# Substitutions in a nanobody designed against a putative PIN-family toxin

The target is a bacterial putative toxin-antitoxin system toxin component of the PIN family.

Target sequence: MNTGRNTKKIKITVDTNILISVFVYPGTTVVRIFDDIFDGKILLGLSDEILREFTGVCVRKFDYDAETAVKYSDLIRRHSVIVYPTETVNIIKDEPDNRILECADEFKADYIISGDRHLLDVKKYKNIKIITPADFIKTL

Starting nanobody (VHH), numbered sequentially rather than by an antibody scheme: QVQLQESGGGLVQAGGSLRLSCVASGRDFRLNAAVWFRQAPGKERKFVAAINILGTRYAESVKGRFTISRDNAKNTVHLQMNSLKPEDTAVYYCHSRDSDTLQEYWGKGTQVTVSS

The two are predicted to dock like this:
């Protein structure tokens, strides 16, 4: 009935802490989102900068060996659209958060999923809504 | 409001044992995953051990001596520390994250001092 025009998948970018939570602090909401990503129901857009931040945090803060951190990064990459942002964003003092905005804009994401107050306080960047995982689940 | 509270620290001789506890309080917060960090004076916080639904992990320096476990009935995570060494001296912090909001929670820390 409404299938043809409604097959467009939701496009998201997530902050680095969402990626960390999948492996270190998995909970129902984050696992649900990533199940939909791995099933191809939601498109995840990321950049090399975000994935490098992810592997760095895994090793520095959580003592993962480099091979394991790379394995997790490769798993995420295989289920993501990798974009190469061409514009520099300097809206947020915390530089890794600016890399999230750049990626989401290049990807044309519908949402940025974050728990970070600095990103959430922006609320909306261009046409991209910035919301928590809990609020994102409500849109599904 | 969610709070994490560590307990069980103290002064112990090398070779001794201590059991740390991290209790989560607050409405509807389940301590399903937790990470213990430690911080010696003048140094960065270092990973010690983690527990989640996938299992447990340990820093190489504590493997075989420390055991992390979870008591779901008491909403508590424990760190059993055996064969303690002077280099285990540090403030031990419990850390968790709400999977719905990603809010991070840190305890205030508990001092462990291992004398030789």
């Amino acid at each position: 009935m409404n299938t043809g025009r409604n097959t467009k998948k939701i496009k998201i970018t997530v902050d680095t802490n969402i990626l960390i939570s999948v492996f270190v602090y998995p909970g129902t909401t984050v696992v649900r989102i990533f199940d939909d990503i791995f099933d191809g129901k939601i498109l995840l857009g990321l950049s090399d900068e975000i994935l490098r931040e992810f592997t760095g945090v895994c090793v520095r803060k959580f003592d993962y060996d480099a091979e394991t951190a790379v394995k997790y990064s490769d798993l995420i990459r295989r289920h993501s659209v990798i974009v190469y942002p061409t514009e520099t964003v300097n809206i947020i003092k915390d530089e890794p958060d600016n890399r999230i905005l750049e990626c989401a804009d290049e990807f044309k994401a519908d949402y940025i999923i974050s728990g970070d107050r600095h990103l959430l306080d922006v609320k909306k960047y261009k046409n991209i809504k910035i919301i928590t995982p809990a609020d994102f689940i409500k849109t599904l | 409001q969610v709070q994490l509270q560590e307990s069980g620290g103290g002064l112990v001789q090398a070779g001794g044992s201590l059991r740390l506890s991290c209790v989560a309080s607050g409405r509807d917060f389940r301590l399903n995953a937790a990470v213990w960090f430690r911080q010696a004076p003048g140094k960065e916080r270092k990973f010690v051990a983690a527990i989640n639904i996938l299992g447990t992990r340990y820093a190489e320096s504590v493997k075989g001596r420390f055991t992390i476990s979870r008591d779901n009935a008491k909403n508590t995570v424990h760190l059993q520390m055996n064969s303690l060494k002077p280099e285990d001296t540090a403030v031990y912090y419990c850390h968790s994250r709400d999977s719905d909001t990603l809010q991070e929670y840190w305890g205030k820390g508990t001092q462990v001092t291992v004398s030789s």

All structures and effects on binding described here are computational predictions, not measurements.

## R57I

Binder R57, in CDR2, hydrogen-bonds to the backbone of target F62 and D63 and lies against Y64. With isoleucine here, the variant underperforms the starting design in silico by a wide margin. No reliable binding mode emerges. A short hydrocarbon side chain can neither reach as far as arginine nor donate hydrogen bonds, which probably accounts for the loss. The starting design remains the incumbent.

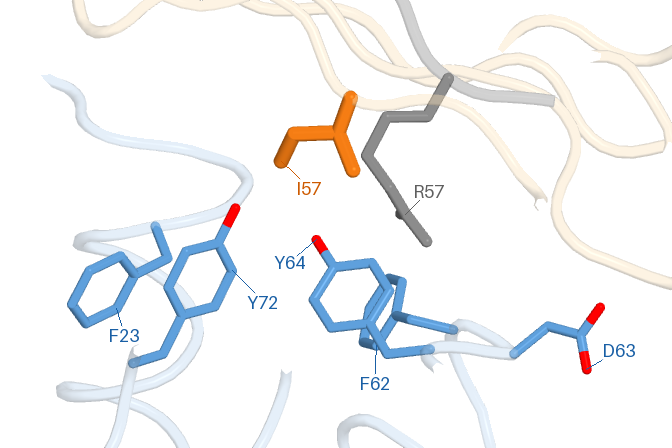
R57I near target F62, D63 and Y64, with the old side chain in gray, the new one in orange and target residues in blue. Dashes in these pictures mark polar contacts in a single prediction; the text goes by what most predictions agree on, which may be fewer bonds.

## S99G

In CDR3, binder S99 rests against target G27. The glycine variant is predicted to bind more weakly than the incumbent and is set aside. G99 only grazes target G27, T29 and V30. Removing the side chain likely loosens the fit and makes the binder loop more flexible.

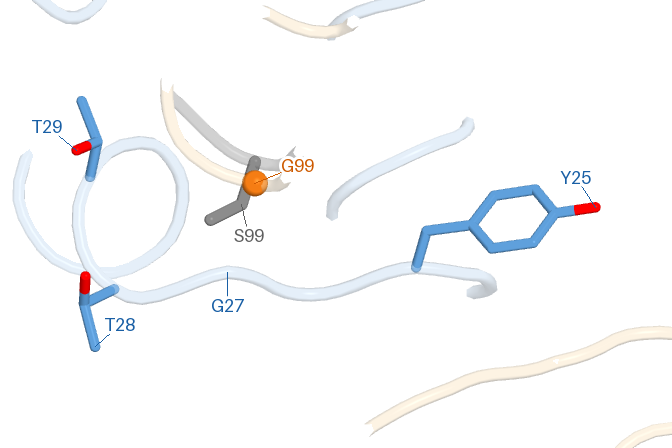
S99G with target Y25, G27, T28 and T29.

## N52H/R57K/S99F

Binder N52, in CDR2, hydrogen-bonds to the backbone of target F23 and V24 and contacts P26. Binder R57 engages target F62, D63 and Y64, while binder S99 meets target G27. Replacing all three gives a variant predicted to bind far more weakly, and it is discarded. The complex cannot be modelled with confidence. Altered hydrogen-bond geometry at 52 or 57, or crowding at 99, could each be responsible.

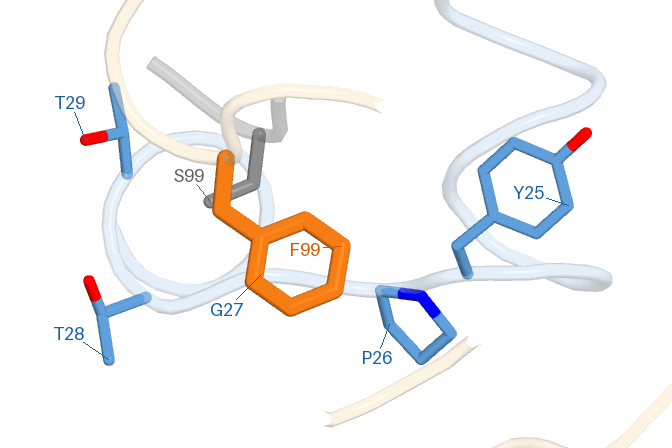
The S99F substitution beside target residues Y25 through T29.

## I53F

The CDR2 residue I53 sits against target P26. Phenylalanine in its place underperforms severely in silico, so isoleucine stays. The variant has no dependable docked structure. Aromatic rings often pair well with proline, but this position may lack room for a large, rigid ring.

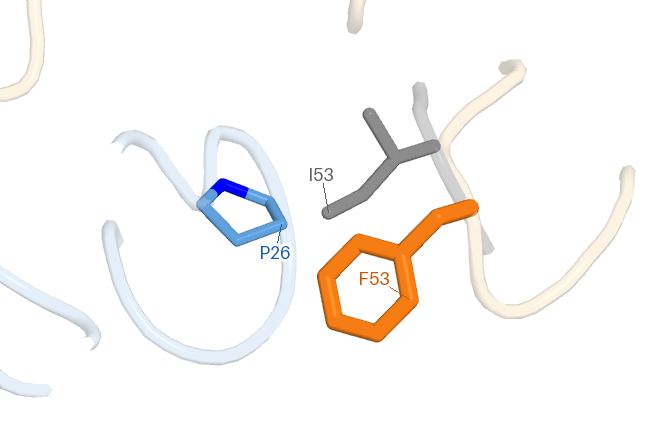
I53F and target P26.

## L54F

Binder L54, the next CDR2 residue, makes only glancing contact with target F23. The phenylalanine variant outperforms the incumbent in silico and replaces it. F54 lies against target P26. Elsewhere, binder S99 gains a hydrogen bond to the backbone of target G27, and binder L102 contacts target N17. The ring plausibly covers proline surface that leucine left unused, so the suitability of an aromatic residue near P26 appears to depend on its exact position.

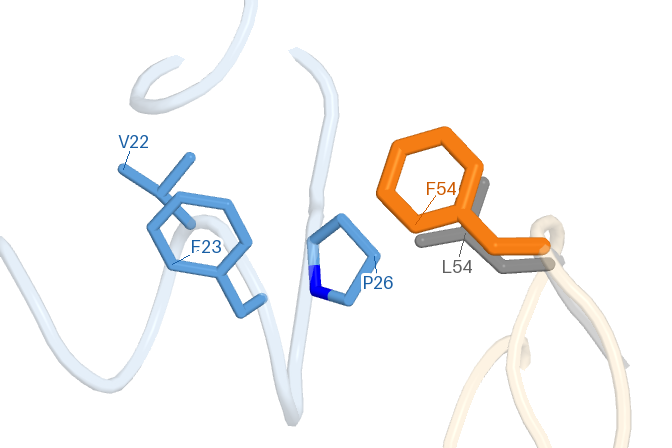
L54F with target V22, F23 and P26.

## N52T/R97H/T101L

Binder N52 bonds to the backbone of target F23 and V24. In CDR3, R97 hydrogen-bonds to target S21 and the N17 backbone and lies against Y25, with its positive charge close to target K61. Binder T101 just brushes target G115. Predicted binding is much weaker for the triple variant, and the incumbent stands. No trustworthy complex is obtained. Disruption of the hydrogen bonds at 52 or 97 is a plausible cause, but the substitutions cannot be judged separately.

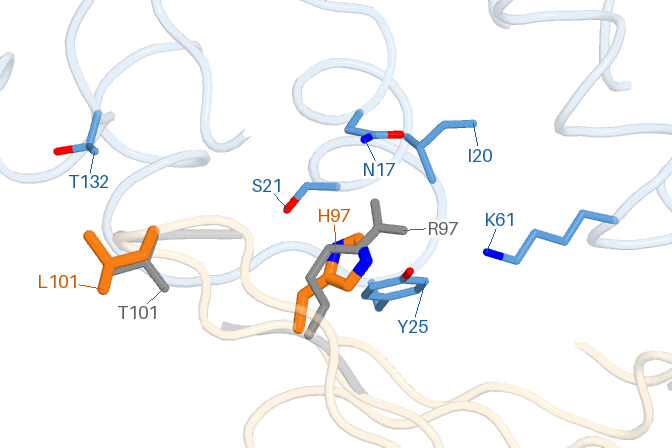
R97H and T101L with target N17, S21, Y25, K61 and T132.

## L102G

Binder L102, in CDR3, contacts target N17, I18 and G115. Removing its side chain yields a variant that is predicted to bind more tightly and becomes the incumbent, now carrying L54F/L102G. G102 only skims target G115 and P133, so added contact does not explain the gain. Leucine may have been crowding this site or constraining the binder loop.

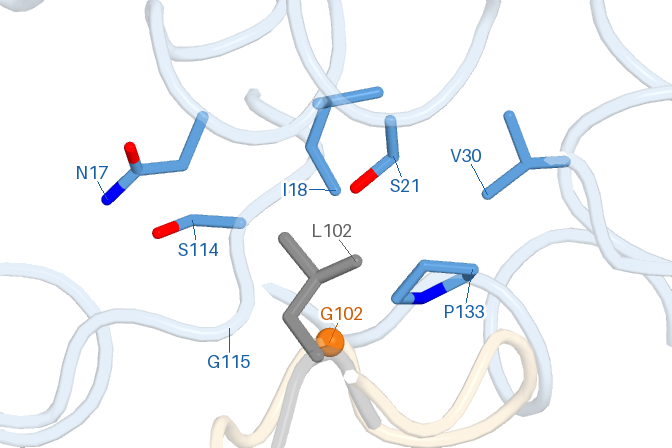
L102G among target N17, I18, G115 and P133.

## Q103A

The adjacent binder residue, Q103, has no persistent contact with the target. The alanine variant performs comparably to the incumbent in silico and is not adopted. A103 lightly touches target G115, and binder R97 loses its hydrogen bond to the backbone of target N17. The glutamine side chain appears to contribute little in this background.

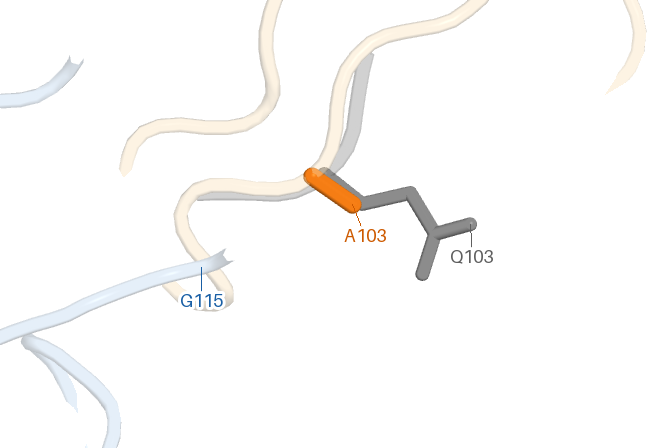
Q103A next to target G115.

## A59S

Binder A59, at the end of CDR2, is in marginal contact with target D63. Serine leaves predicted binding essentially unchanged, and alanine is retained. S59 makes the same faint contact, suggesting that its hydroxyl is not placed to bond with the aspartate.

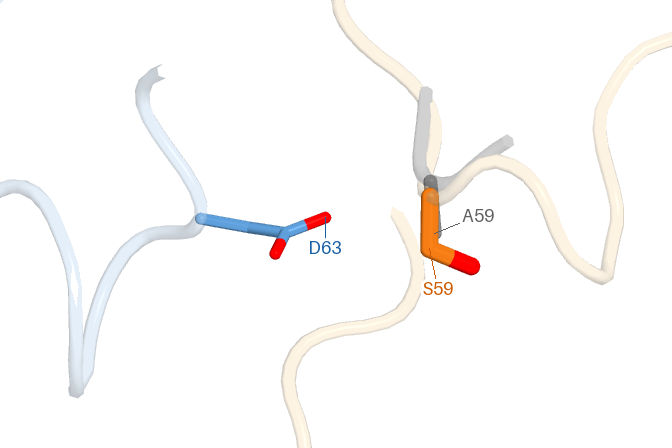
A59S next to target D63.

## N52L

Here binder N52, which bonds to the backbone of target F23 and V24 and contacts P26, is replaced on its own. The leucine variant is predicted to bind far more weakly and is rejected. It cannot be placed on the target with confidence. Leucine resembles asparagine in size but has no amide, so the hydrogen bonds are probably what matters. The earlier histidine and threonine variants are consistent with a specific need for asparagine, although both carried other substitutions.

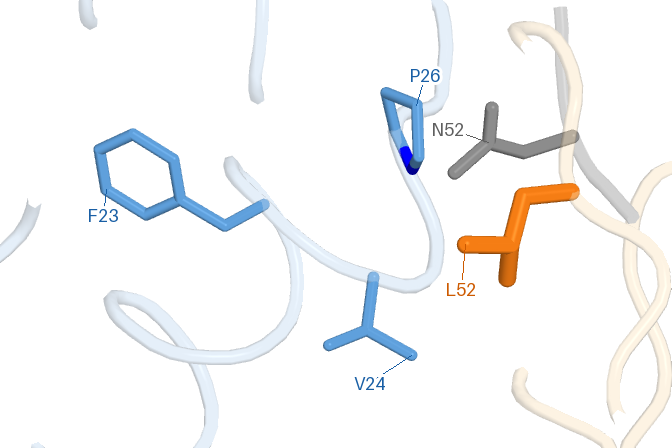
N52L with target F23, V24 and P26.

## F29Y/R97M/G102A

Binder F29, in CDR1, makes no lasting target contact. Binder R97 hydrogen-bonds to target N17 and S21, contacts Y25 and sits near the like charge of K61. Binder G102 grazes target G115 and P133. Together, the three substitutions outperform the incumbent in silico, and all are carried forward with L54F.

Y29 still does not engage the target. M97 lies against target N17, S21 and Y25, and A102 meets target P133. Binder Q103 gains a hydrogen bond to the backbone of target G115, and binder E104 gains one to target N17. Methionine may preserve arginine's long, flexible packing surface while removing repulsion from K61, and alanine may add contact without leucine's bulk. No substitution is isolated, so the gain belongs to the set.

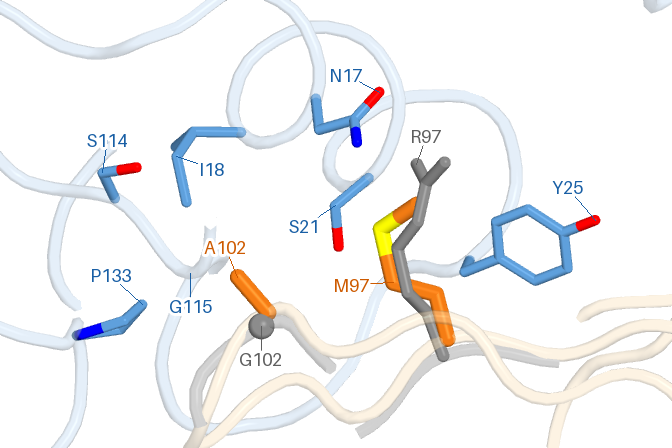
R97M and G102A with target N17, S21, Y25, G115 and P133.

## D100S

In CDR3, binder D100 hydrogen-bonds to target T29 and rests against A134, with which it also shares a backbone-to-backbone hydrogen bond. The serine variant is predicted to bind about as tightly as the incumbent, which is kept. Of these interactions, S100 retains only the backbone bond. The main chain therefore seems to matter more here than the acidic side chain.

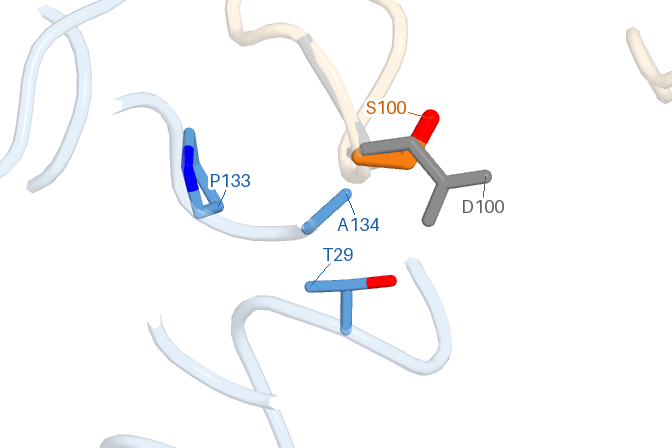
D100S with target T29, P133 and A134.

## S96R

Binder S96, also in CDR3, has only a slight contact with target Y25. Arginine at this position underperforms in silico and is not retained. R96 touches Y25 no more closely, while binder S99 and Q103 lose their hydrogen bonds to the backbone of target V30 and G115, respectively. The larger side chain may shift CDR3, at a cost to contacts farther along the loop.

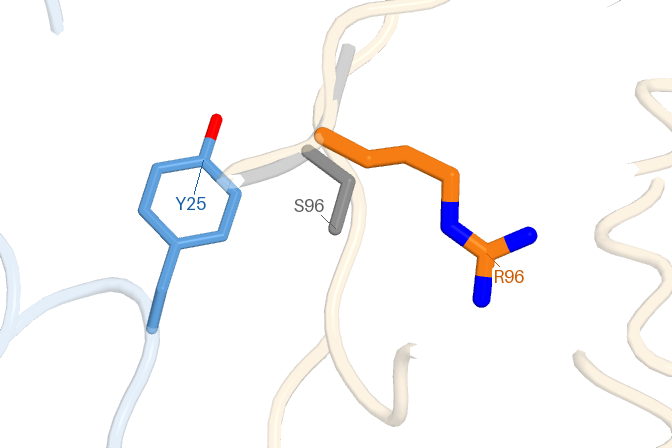
S96R beside target Y25.

## R57Y

In the incumbent, binder R57 hydrogen-bonds to the backbone of target F62 and both bonds to and lies against Y64. With tyrosine, the variant is predicted to bind much more weakly, so arginine stays. Y57 forms no stable target contact, and binder Q103 loses its bond to the backbone of target G115. Taken with R57I, this suggests that neither aliphatic nor aromatic bulk can replace a flexible side chain ending in a hydrogen-bonding guanidinium group.

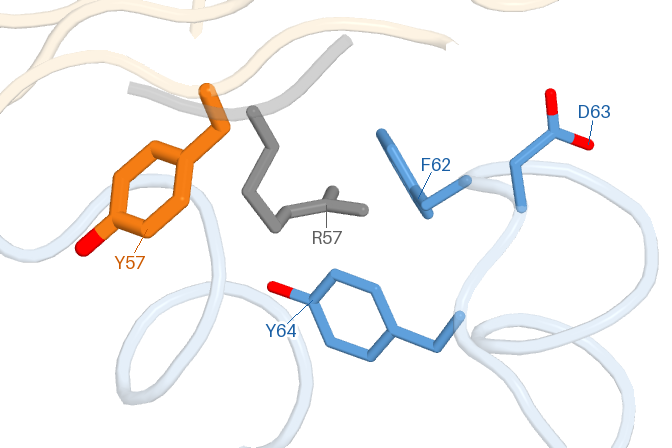
R57Y with target F62, D63 and Y64.

## V35A/F54Q/S99A

Binder V35, at the end of CDR1, contacts target Y25 and F62, and binder F54 covers target P26. Binder S99 now hydrogen-bonds to the backbone of target G27, T29 and V30. The combined variant underperforms the incumbent heavily in silico and is dropped.

A35 scarcely reaches target Y25, Q54 has no consistent contact, and A99 touches target G27 without the hydrogen bonds. Binder N52 loses its bond to target F23, while binder I53 and D100 lose their packing against target P26 and A134, respectively. A new contact between binder W106 and target K61 does not compensate. Each substitution removes an interaction, and their shares of the loss are unresolved.

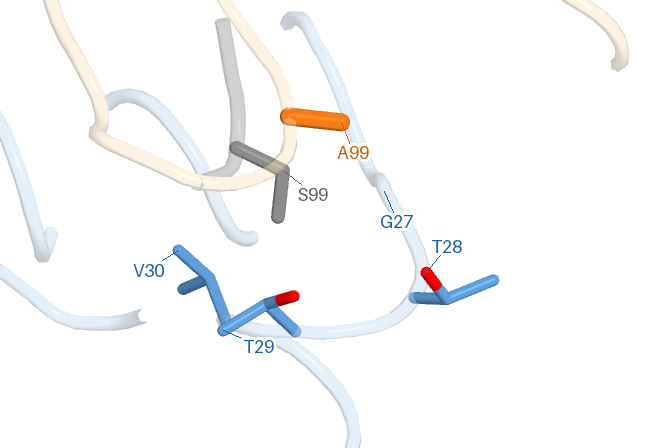
The S99A substitution beside target G27, T28, T29 and V30.

## A33V

The CDR1 residue A33 lies against target Y25. Valine gives far weaker predicted binding, and the incumbent is unchanged. V33 still contacts Y25, but binder N52 and Q103 lose their hydrogen bonds to the backbone of target F23 and G115, respectively. The space beside the tyrosine probably fits little more than a methyl group, so a branched side chain may push the partners out of alignment.

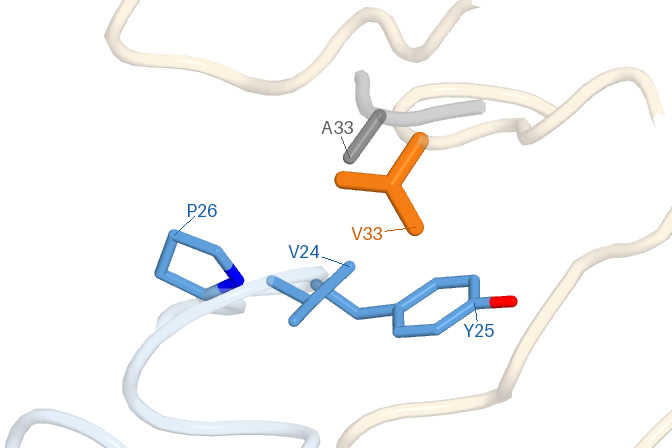
A33V with target V24, Y25 and P26.

## A59V

Binder A59, still only brushing target D63, is changed to valine. The variant is on a par with the incumbent in silico and is not carried forward. V59 makes the same marginal contact. Since serine is also neutral, this peripheral position appears tolerant of small side chains, polar or not.

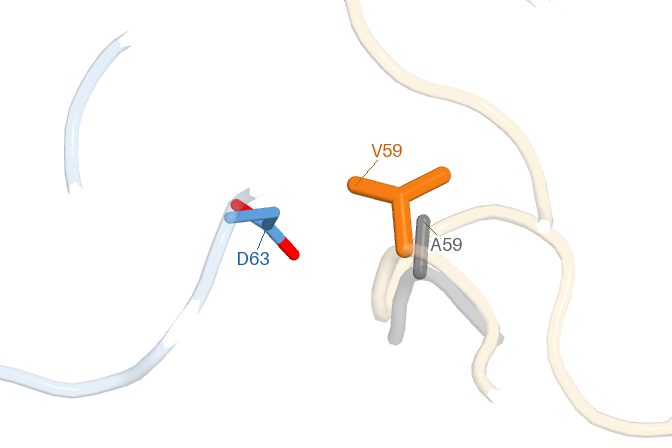
A59V next to target D63.

## Final design and the preferences of the target

The best design carries F29Y/L54F/R97M/L102A, with position 102 having passed through glycine. It is predicted to bind far more tightly than the starting nanobody, and its interface is modelled with confidence.

Final sequence: QVQLQESGGGLVQAGGSLRLSCVASGRDYRLNAAVWFRQAPGKERKFVAAINIFGTRYAESVKGRFTISRDNAKNTVHLQMNSLKPEDTAVYYCHSMDSDTAQEYWGKGTQVTVSS

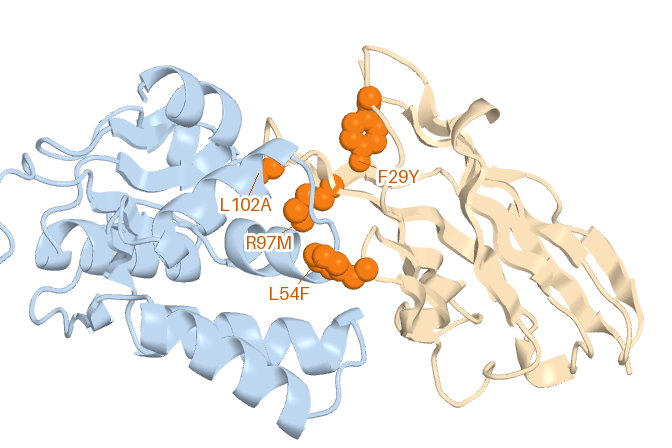
The final complex, with the target in pale blue, the binder in pale orange and side chains that differ from the start as orange spheres.

The predictions favor a close fit around target Y25 and P26. Binder A33, V35, H95 and M97 surround Y25, with H95 also hydrogen-bonding to it, and position 33 is best kept small. Target P26 is covered by binder I53 and F54, with an aromatic ring favored at 54 and disfavored at 53. Binder framework residues F37 and F47, which were not varied, pack against target F62.

They also favor polar side chains that reach exposed target backbone: binder N52 for target F23 and V24, R57 for F62, and S99 for G27, T29 and V30. Every variant that replaces one of these has weaker predicted binding, although some carry other changes as well.

In the rest of CDR3, a small residue is favored at 102, near target P133. The best design has an uncharged, flexible methionine at 97, and binder E104 forms a salt bridge with target K61 and a hydrogen bond to N17, though neither residue's contribution is isolated. Positions 59 and 100 tolerate the small replacements tried, as does 103 in an earlier background. The changes to avoid, according to the predictions, are added bulk at binder positions 33, 53 and 96, a return to leucine at 102, and loss of the hydrogen-bonding side chains at 52, 57 and 99.